# Side-chain replacements in a minibinder for cytochrome ubiquinol oxidase subunit II

The starting design was a 73-residue, three-helix minibinder that lay with its first two helices against subunit II of cytochrome ubiquinol oxidase from an unclassified Bradyrhizobium. All structures were predicted, and every verdict on binding was computed from them rather than measured.

Target sequence: MAGTGQPLKIQVVSLDWKWLFIYPDQRIASVNTVTVPVGAPLQFELTSSSVMNAFFIPQLGSMIYTMNGMVTRLQLRADNEGAYRGLSTHFSGDGFPGMLFDVNVVSQLAFADWAKRGAASNQLLNIDSYAKLARQSVGDARTTYRLEDPLLFQAVATQHIPAAPGPSLDREAEVSPRSR

Starting binder sequence: SEEETEKKIERILEQALEDAKYIKKELGKELARKVIEQSVESVVEIVRRFGHPEADELLKVFKEEIEKLLEED

Modelled complex:
Amino acid sequence: MAGTGQPLKIQVVSLDWKWLFIYPDQRIASVNTVTVPVGAPLQFELTSSSVMNAFFIPQLGSMIYTMNGMVTRLQLRADNEGAYRGLSTHFSGDGFPGMLFDVNVVSQLAFADWAKRGAASNQLLNIDSYAKLARQSVGDARTTYRLEDPLLFQAVATQHIPAAPGPSLDREAEVSPRSR
Amino acid sequence: SEEETEKKIERILEQALEDAKYIKKELGKELARKVIEQSVESVVEIVRRFGHPEADELLKVFKEEIEKLLEED
């Protein structure tokens, strides 16, 4: 259980049109929902599977960009238990309005129980299931996974897993810097 | 090419300005300042990752536009 002074590490990957949250120390991941203990320092590292995105939690007063091929960082603390809403604020195509996530701020004991259940999940997150998640979709169910590949975030962020093609759009989308 | 990279940076900054306008509308002038300033720091980090020789000049113009936005009623 993370104590009040112990930071919680969360790795975030913006996908088309959904959010992946990876908890490397707990060996779990979740889609379109992030659960954190109240009062804990939160250390976010963020990247994108494809196009630039913006990670925004209005009630916590935080926004930071995500970009494929690099890692951005955000530190937060949620001082009150509750349910908050997160969203993308960077247009990424027709599914952009549905790119929402739940932020659940819970007690430290509830977080530990939730994390234990996630680590026992039959739903696995590995390179193959990540590739399926990286395909565009909107309205995906809030799902919790057992993290099978603990270096998955690094593989995405360093482009060992190549950037996904991005949303199929009639509209322009920004893509991260890459060698030409 | 450096020309193609400069165009990518310009597009990123144009969109970031639009994002800041959205944040200001969503949160209102007073609350938005901190959030927009934090977002600008992340955009600066992204743009500098390109290593483009004109990046600091492009960022200067962008930061001036952001401050203008933050001062408007």

On the binder's first helix, Asp19 hydrogen-bonded to target Tyr65 and His90, Ile12 rested against target Met52 and Met67, and Arg11 formed a salt bridge with target Glu174. The second helix followed the target's strand from Gly61 to Tyr65, with binder Ser42 hydrogen-bonded to the Tyr65 backbone and binder Ile46 reaching target Met67, Met70 and Thr72.

Each mutant was made from the best design so far and compared with it. Replaced residues always belong to the binder.

## Lys8 to Arg, Arg11 to Ser, Ile12 to Lys and Ile46 to Trp

These four replacements were expected to reduce affinity, and the mutant could not be placed reliably on the target. Serine could not preserve the salt bridge to target Glu174, while lysine brought charge and tryptophan brought bulk to positions facing target methionines. Any of these might have contributed.

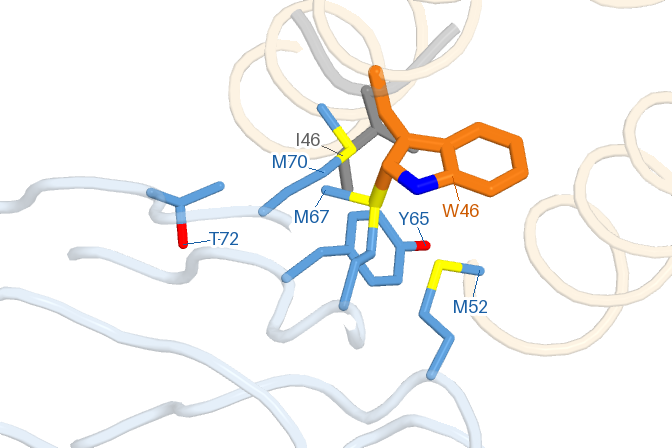
Ile46 to Trp is shown near target Met67, Met70 and Thr72, with the old side chain gray, the new one orange and target residues blue. These views use one predicted model apiece and draw its polar contacts as dashes; the text follows the consensus of the predictions, so the two can differ.

## Val43 to Phe

Phenylalanine at position 43 was expected to reduce affinity. Valine had rested against target Tyr65 from the second helix. No trustworthy complex emerged for the mutant, perhaps because a rigid aromatic ring needed more room than the site offered.

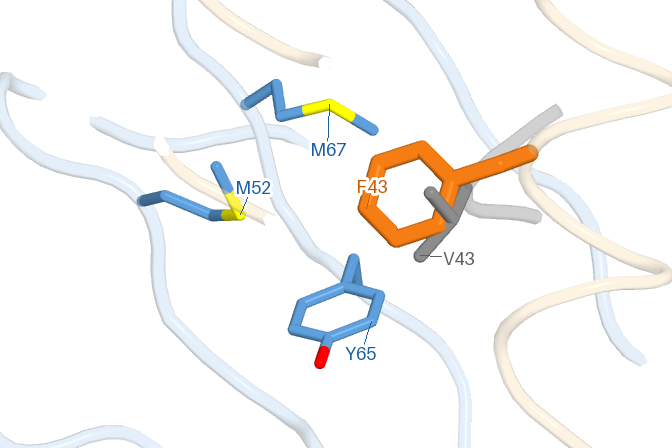
Val43 to Phe is shown with target Met52, Tyr65 and Met67.

## Glu4 to Asn, Asp19 to Asn, Tyr22 to Trp and Arg49 to Lys

This mutant was expected to reduce affinity, and its binding geometry was uncertain. Glu4 had no lasting target contact, but Asp19 had hydrogen-bonded to target Tyr65 and His90, Tyr22 had leaned on Thr89, and Arg49 had bonded to the Gly69 backbone. Even conservative replacements alter hydrogen bonding and shape, though their separate effects were unresolved.

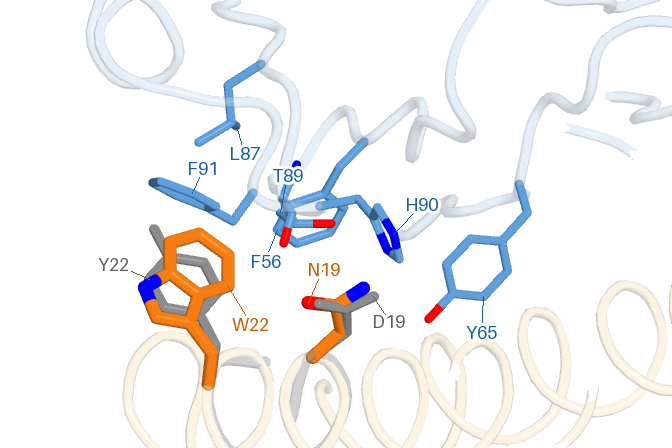
Asp19 to Asn and Tyr22 to Trp are overlaid on the earlier design's pose, near target Tyr65, Thr89 and His90.

## Ala16 to Leu

Replacing Ala16 with leucine was expected to reduce affinity. The alanine, on the first helix, had only grazed target Tyr65, and the mutant had no dependable placement. A light contact does not necessarily mean there is space to fill.

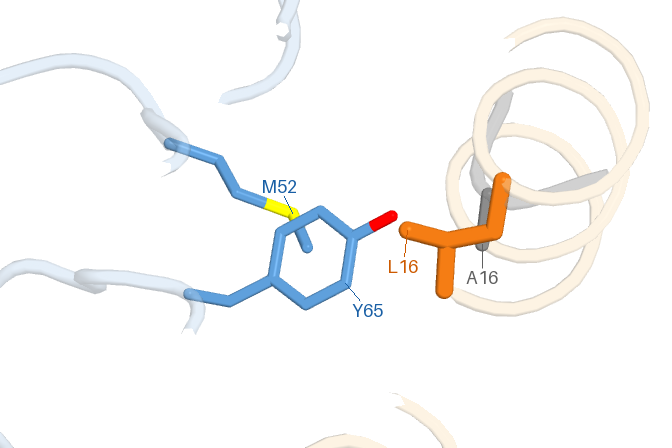
Ala16 to Leu is overlaid on the earlier design's pose, beside target Met52 and Tyr65.

## Ala16 to Glu

Glutamate at the same position was also expected to reduce affinity, and it too left the complex uncertain. Since a nonpolar and a charged side chain both fared worse than alanine, limited room near target Tyr65 seemed the simplest explanation.

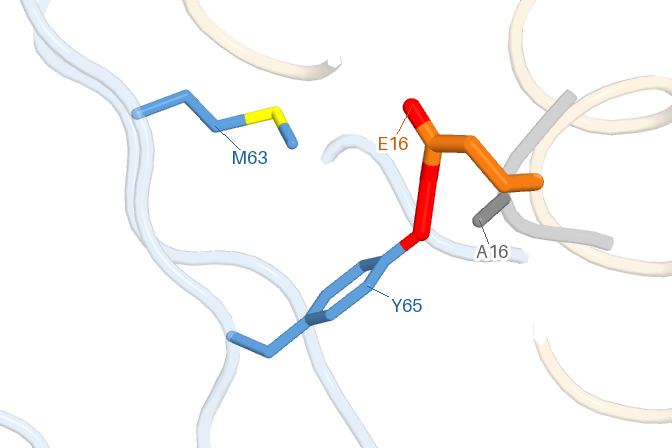
Ala16 to Glu is shown with target Met63 and Tyr65.

## Ile23 to Val and Val35 to Thr

Together, these replacements were expected to enhance affinity, and the mutant became the best design so far. Val23 kept isoleucine's contact with target Met63 and added Phe56. Thr35 retained valine's contacts with target Gly61 and Ser62, reached Phe56 and Met63, and hydrogen-bonded to the Gly61 backbone.

Threonine resembles valine in shape but carries a hydroxyl, which suits the exposed backbone of a strand. Elsewhere, binder Leu27 met target Pro58, Leu31 met Gly61, and Gln38 bonded to the Met63 backbone. The pair may have let the helices settle closer, but neither replacement was tested alone.

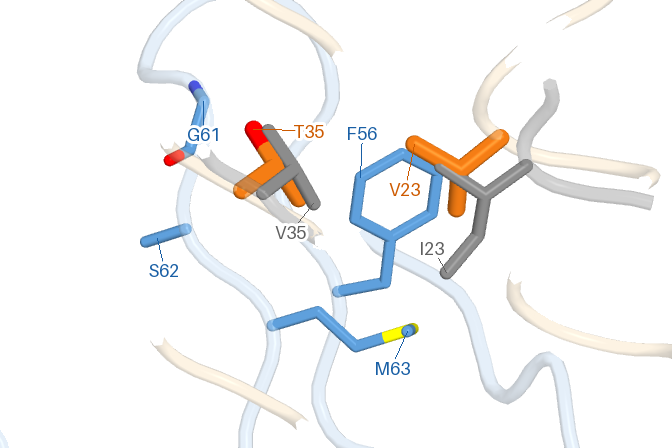
Val35 to Thr and Ile23 to Val are shown with target Phe56, Gly61, Ser62 and Met63.

## Gln15 to Arg and Ser42 to Ala

A large reduction in affinity was expected from this pair, which yielded no reliable complex. Gln15 had lain against target His90, while Ser42 had touched Ile64 and bonded to the Tyr65 backbone. Alanine lacks the hydroxyl for such a bond, and arginine added length and charge, so either could have been responsible.

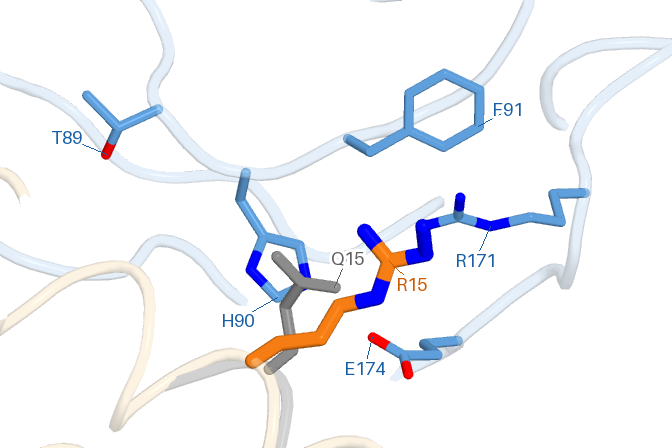
Gln15 to Arg is shown with target Thr89, His90, Phe91, Arg171 and Glu174.

## Ser39 to Ala

Alanine at position 39 was expected to enhance affinity and was carried forward. It touched target Met63 and Tyr65 just as serine had, and the bond from binder Gln38 to the Met63 backbone disappeared, so the contacts alone did not explain the gain. Plausibly, a methyl group suited these largely nonpolar neighbors better than a hydroxyl did. Alanine also favors helix formation.

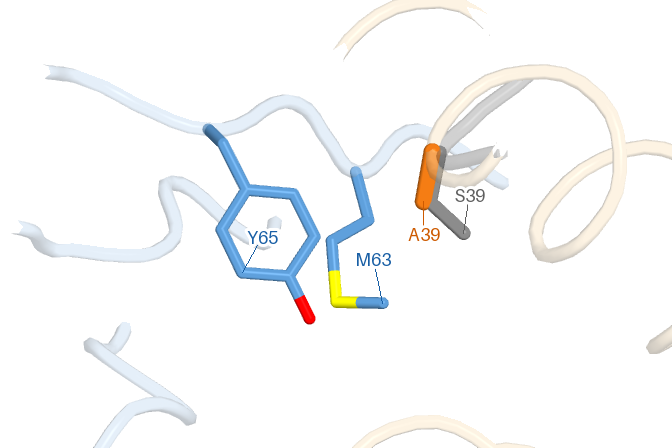
Ser39 to Ala is shown with target Met63 and Tyr65.

## Ile12 to Met and Glu26 to Leu

This combination was expected to reduce affinity sharply. Met12 touched target Met52, as isoleucine had, and Leu26 reached target Phe56 where glutamate had made no consistent contact. The added nonpolar contact looked reasonable, leaving the loss unexplained.

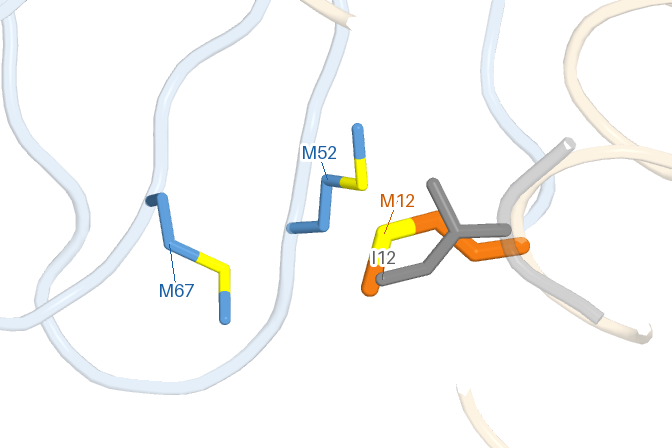
Ile12 to Met is shown with target Met52 and Met67.

## Lys8 to Arg, Ser42 to Asp, Ile46 to Val and Phe50 to Ile

These replacements were expected to reduce affinity greatly, and the mutant's position on the target was unclear. Lys8 had been free of stable target contacts. Aspartate put a charge where serine had bonded to the target's Tyr65 backbone. The other replacements shrank Ile46, which had spanned target Tyr65, Met67, Met70 and Thr72, and Phe50, which had met Met67. Both polar and nonpolar contacts may have suffered.

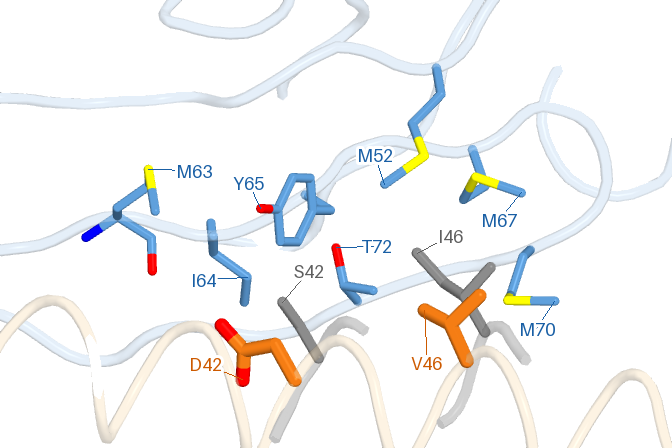
Ile46 to Val and Ser42 to Asp are shown with target Ile64, Tyr65, Met67, Met70 and Thr72.

## Ile12 to Met

On its own, methionine at position 12 was expected to reduce affinity. It kept the contact with target Met52 and added Met67, so lost contacts were not the explanation. Its greater flexibility may have carried a cost. The drop was smaller than when Leu26 accompanied it.

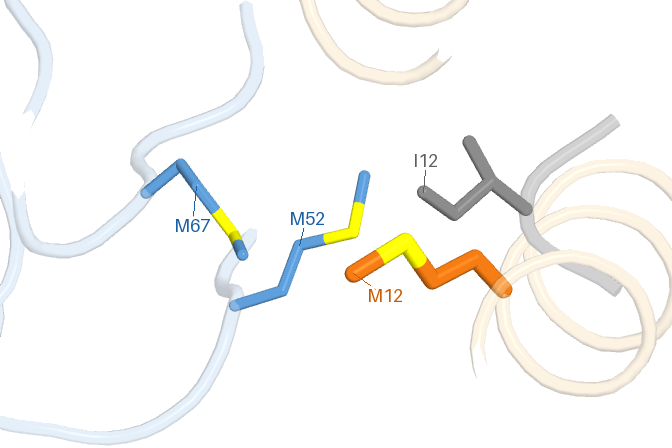
Ile12 to Met is shown beside target Met52 and Met67.

## Ile12 to Tyr, Asp19 to Ala, Gln38 to Leu and Val43 to Ile

A steep reduction in affinity was expected for this mutant, whose complex could not be modelled with confidence. Alanine could not make Asp19's hydrogen bonds to target Tyr65 and His90. That made it a plausible cause, but the side chains facing target Met52, Leu74 and Tyr65, at binder positions 12, 38 and 43 respectively, changed too.

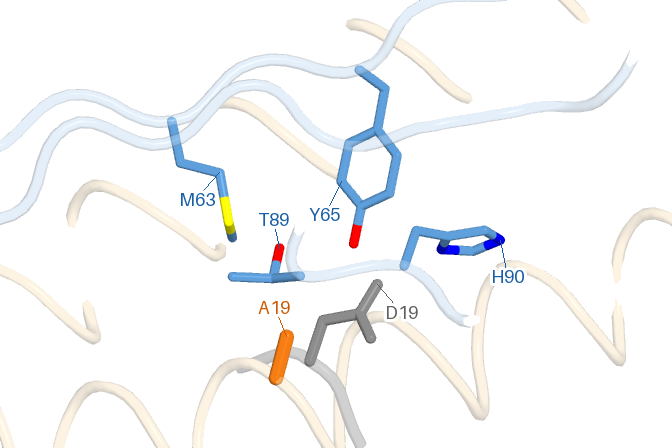
Asp19 to Ala is overlaid on the earlier design's pose, near target Tyr65 and His90.

## Val43 to Ala

Trimming Val43 to alanine was expected to reduce affinity severely, and no credible binding arrangement emerged. Alanine probably left too little nonpolar surface against target Tyr65. Taken with the phenylalanine mutant, this suggested a need for an aliphatic side chain of intermediate size.

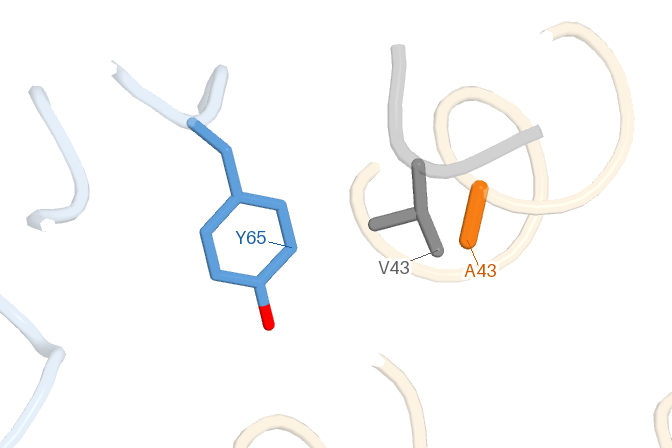
Val43 to Ala is shown with target Tyr65.

## Glu6 to Lys, Ile12 to Phe, Arg49 to Gly and Glu71 to Ala

This set was expected to reduce affinity substantially. Positions 6 and 71 stayed clear of lasting target contacts. Phe12 kept target Met52 and added Tyr65, while Gly49 only brushed Met70, against which arginine had rested. Binder Thr35 also lost target Ser62, and Ala39 lost Tyr65. The new ring might have shifted the binder, or glycine might have loosened the second helix.

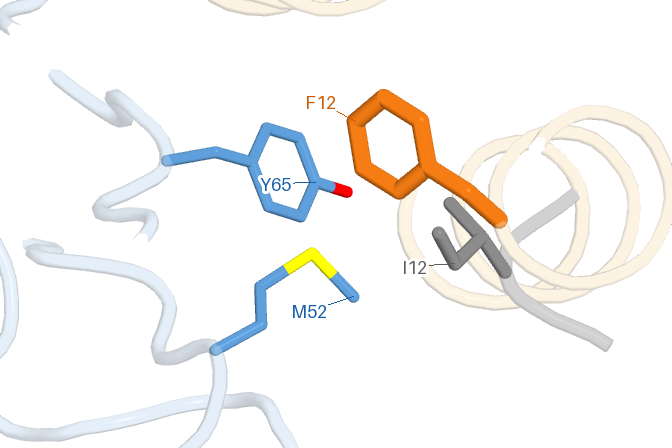
Ile12 to Phe is shown with target Met52 and Tyr65.

## Ile12 to Met, Glu26 to Leu, Val43 to Leu and Arg49 to Ala

The four replacements were together expected to enhance affinity, making this mutant the best design so far. Met12, Leu43 and Ala49 kept their predecessors' contacts with target Met52, Tyr65 and Met70, respectively. Leu26 lightly touched target Phe56, and binder Val23 gained Thr89.

Met12 and Leu26 had fared poorly as a pair in the same parent design, so the reversal depended on Leu43, Ala49 or both. Leucine may have fitted Tyr65 more fully than valine, and alanine may have offered Met70 a compact, helix-favoring partner.

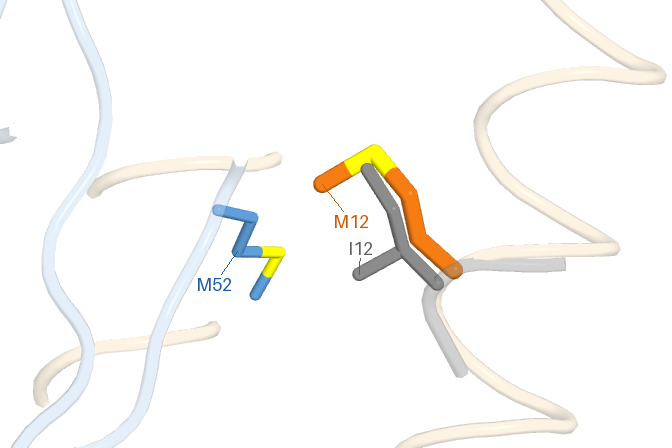
Ile12 to Met is shown next to target Met52.

## Gln15 to Pro, Asp19 to Asn, Val23 to Ser and Ala39 to Arg

This mutant was expected to reduce affinity markedly and had no reliable placement. Ala39 had sat close enough to target Met63 for a hydrogen bond between their backbones, probably leaving little room for arginine. Proline could have distorted the first helix near target His90, asparagine altered Asp19's hydrogen-bonding group, and serine made polar a position facing target Phe56, Met63 and Thr89.

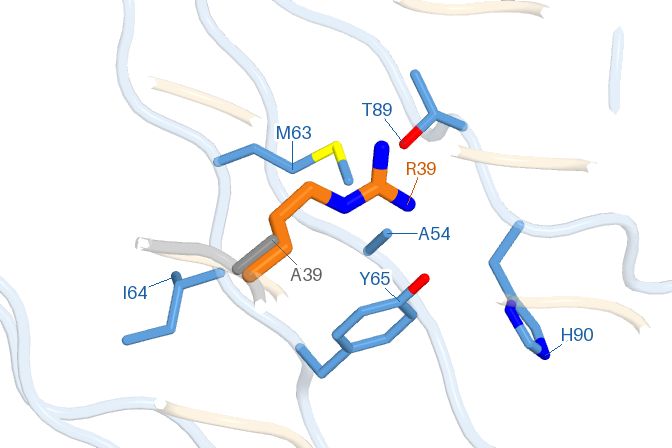
Ala39 to Arg is overlaid on the earlier design's pose, near target Met63, Ile64 and Tyr65.

## Ala16 to Tyr, Ala39 to Pro, Glu45 to Lys and Ala49 to Ser

Here a major reduction in affinity was expected, with the complex left in doubt. Tyrosine enlarged the seemingly cramped position 16 beside target Tyr65. Proline, which bends helices and lacks a backbone NH, may have disturbed the close approach to target Met63. The other replacements reversed a charge and added a hydroxyl near target Met70. None could be blamed individually.

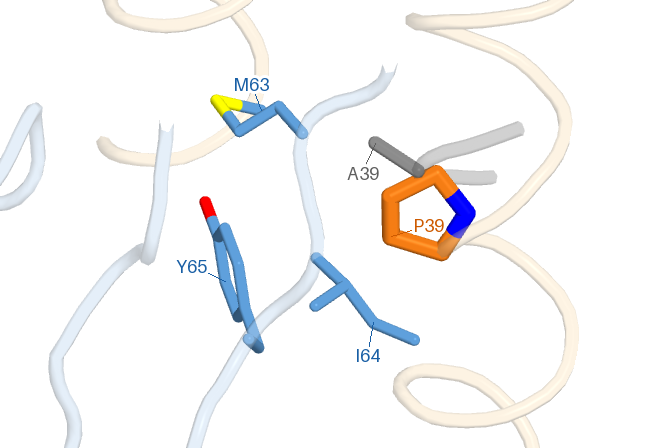
Ala39 to Pro is shown with target Met63, Ile64 and Tyr65.

## What the predictions favor for this target

The best design overall carried Ile12 to Met, Ile23 to Val, Glu26 to Leu, Val35 to Thr, Ser39 to Ala, Val43 to Leu and Arg49 to Ala. Its interface was modelled with confidence, and its affinity was expected to be greatly enhanced over the start.

Final binder sequence: SEEETEKKIERMLEQALEDAKYVKKLLGKELARKTIEQAVESLVEIVRAFGHPEADELLKVFKEEIEKLLEED

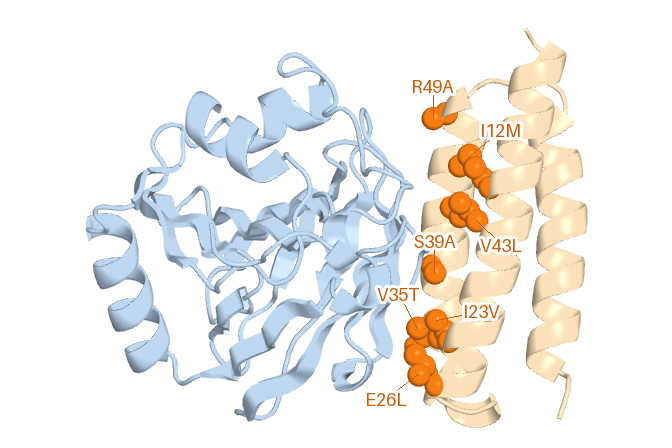
The whole final complex is shown with the target pale blue, the binder pale orange and the side chains that differ from the start as orange spheres.

The predictions favored a close fit around target Met63 and Tyr65, with alanine at binder positions 16 and 39 and a medium aliphatic side chain at 43. Around this center, binder Val23 and Leu27 covered target Phe56, while Met12, Ile46, Ala49 and Phe50 met the target's methionine-rich loops. Met12 and Leu26 were part of an improvement only in company with Leu43 and Ala49.

The favored polar residues had specific partners: binder Asp19 bonded to target Tyr65 and His90, Thr35 to the Gly61 backbone, and Ser42 to the Tyr65 backbone. Their individual contributions were not isolated.

The clearest things to avoid were a larger side chain at binder position 16 and either alanine or phenylalanine at 43. More tentatively, the predictions argued against removing Asp19 or Ser42, bringing charge into the nonpolar patches, or placing proline or glycine in the contacting helices.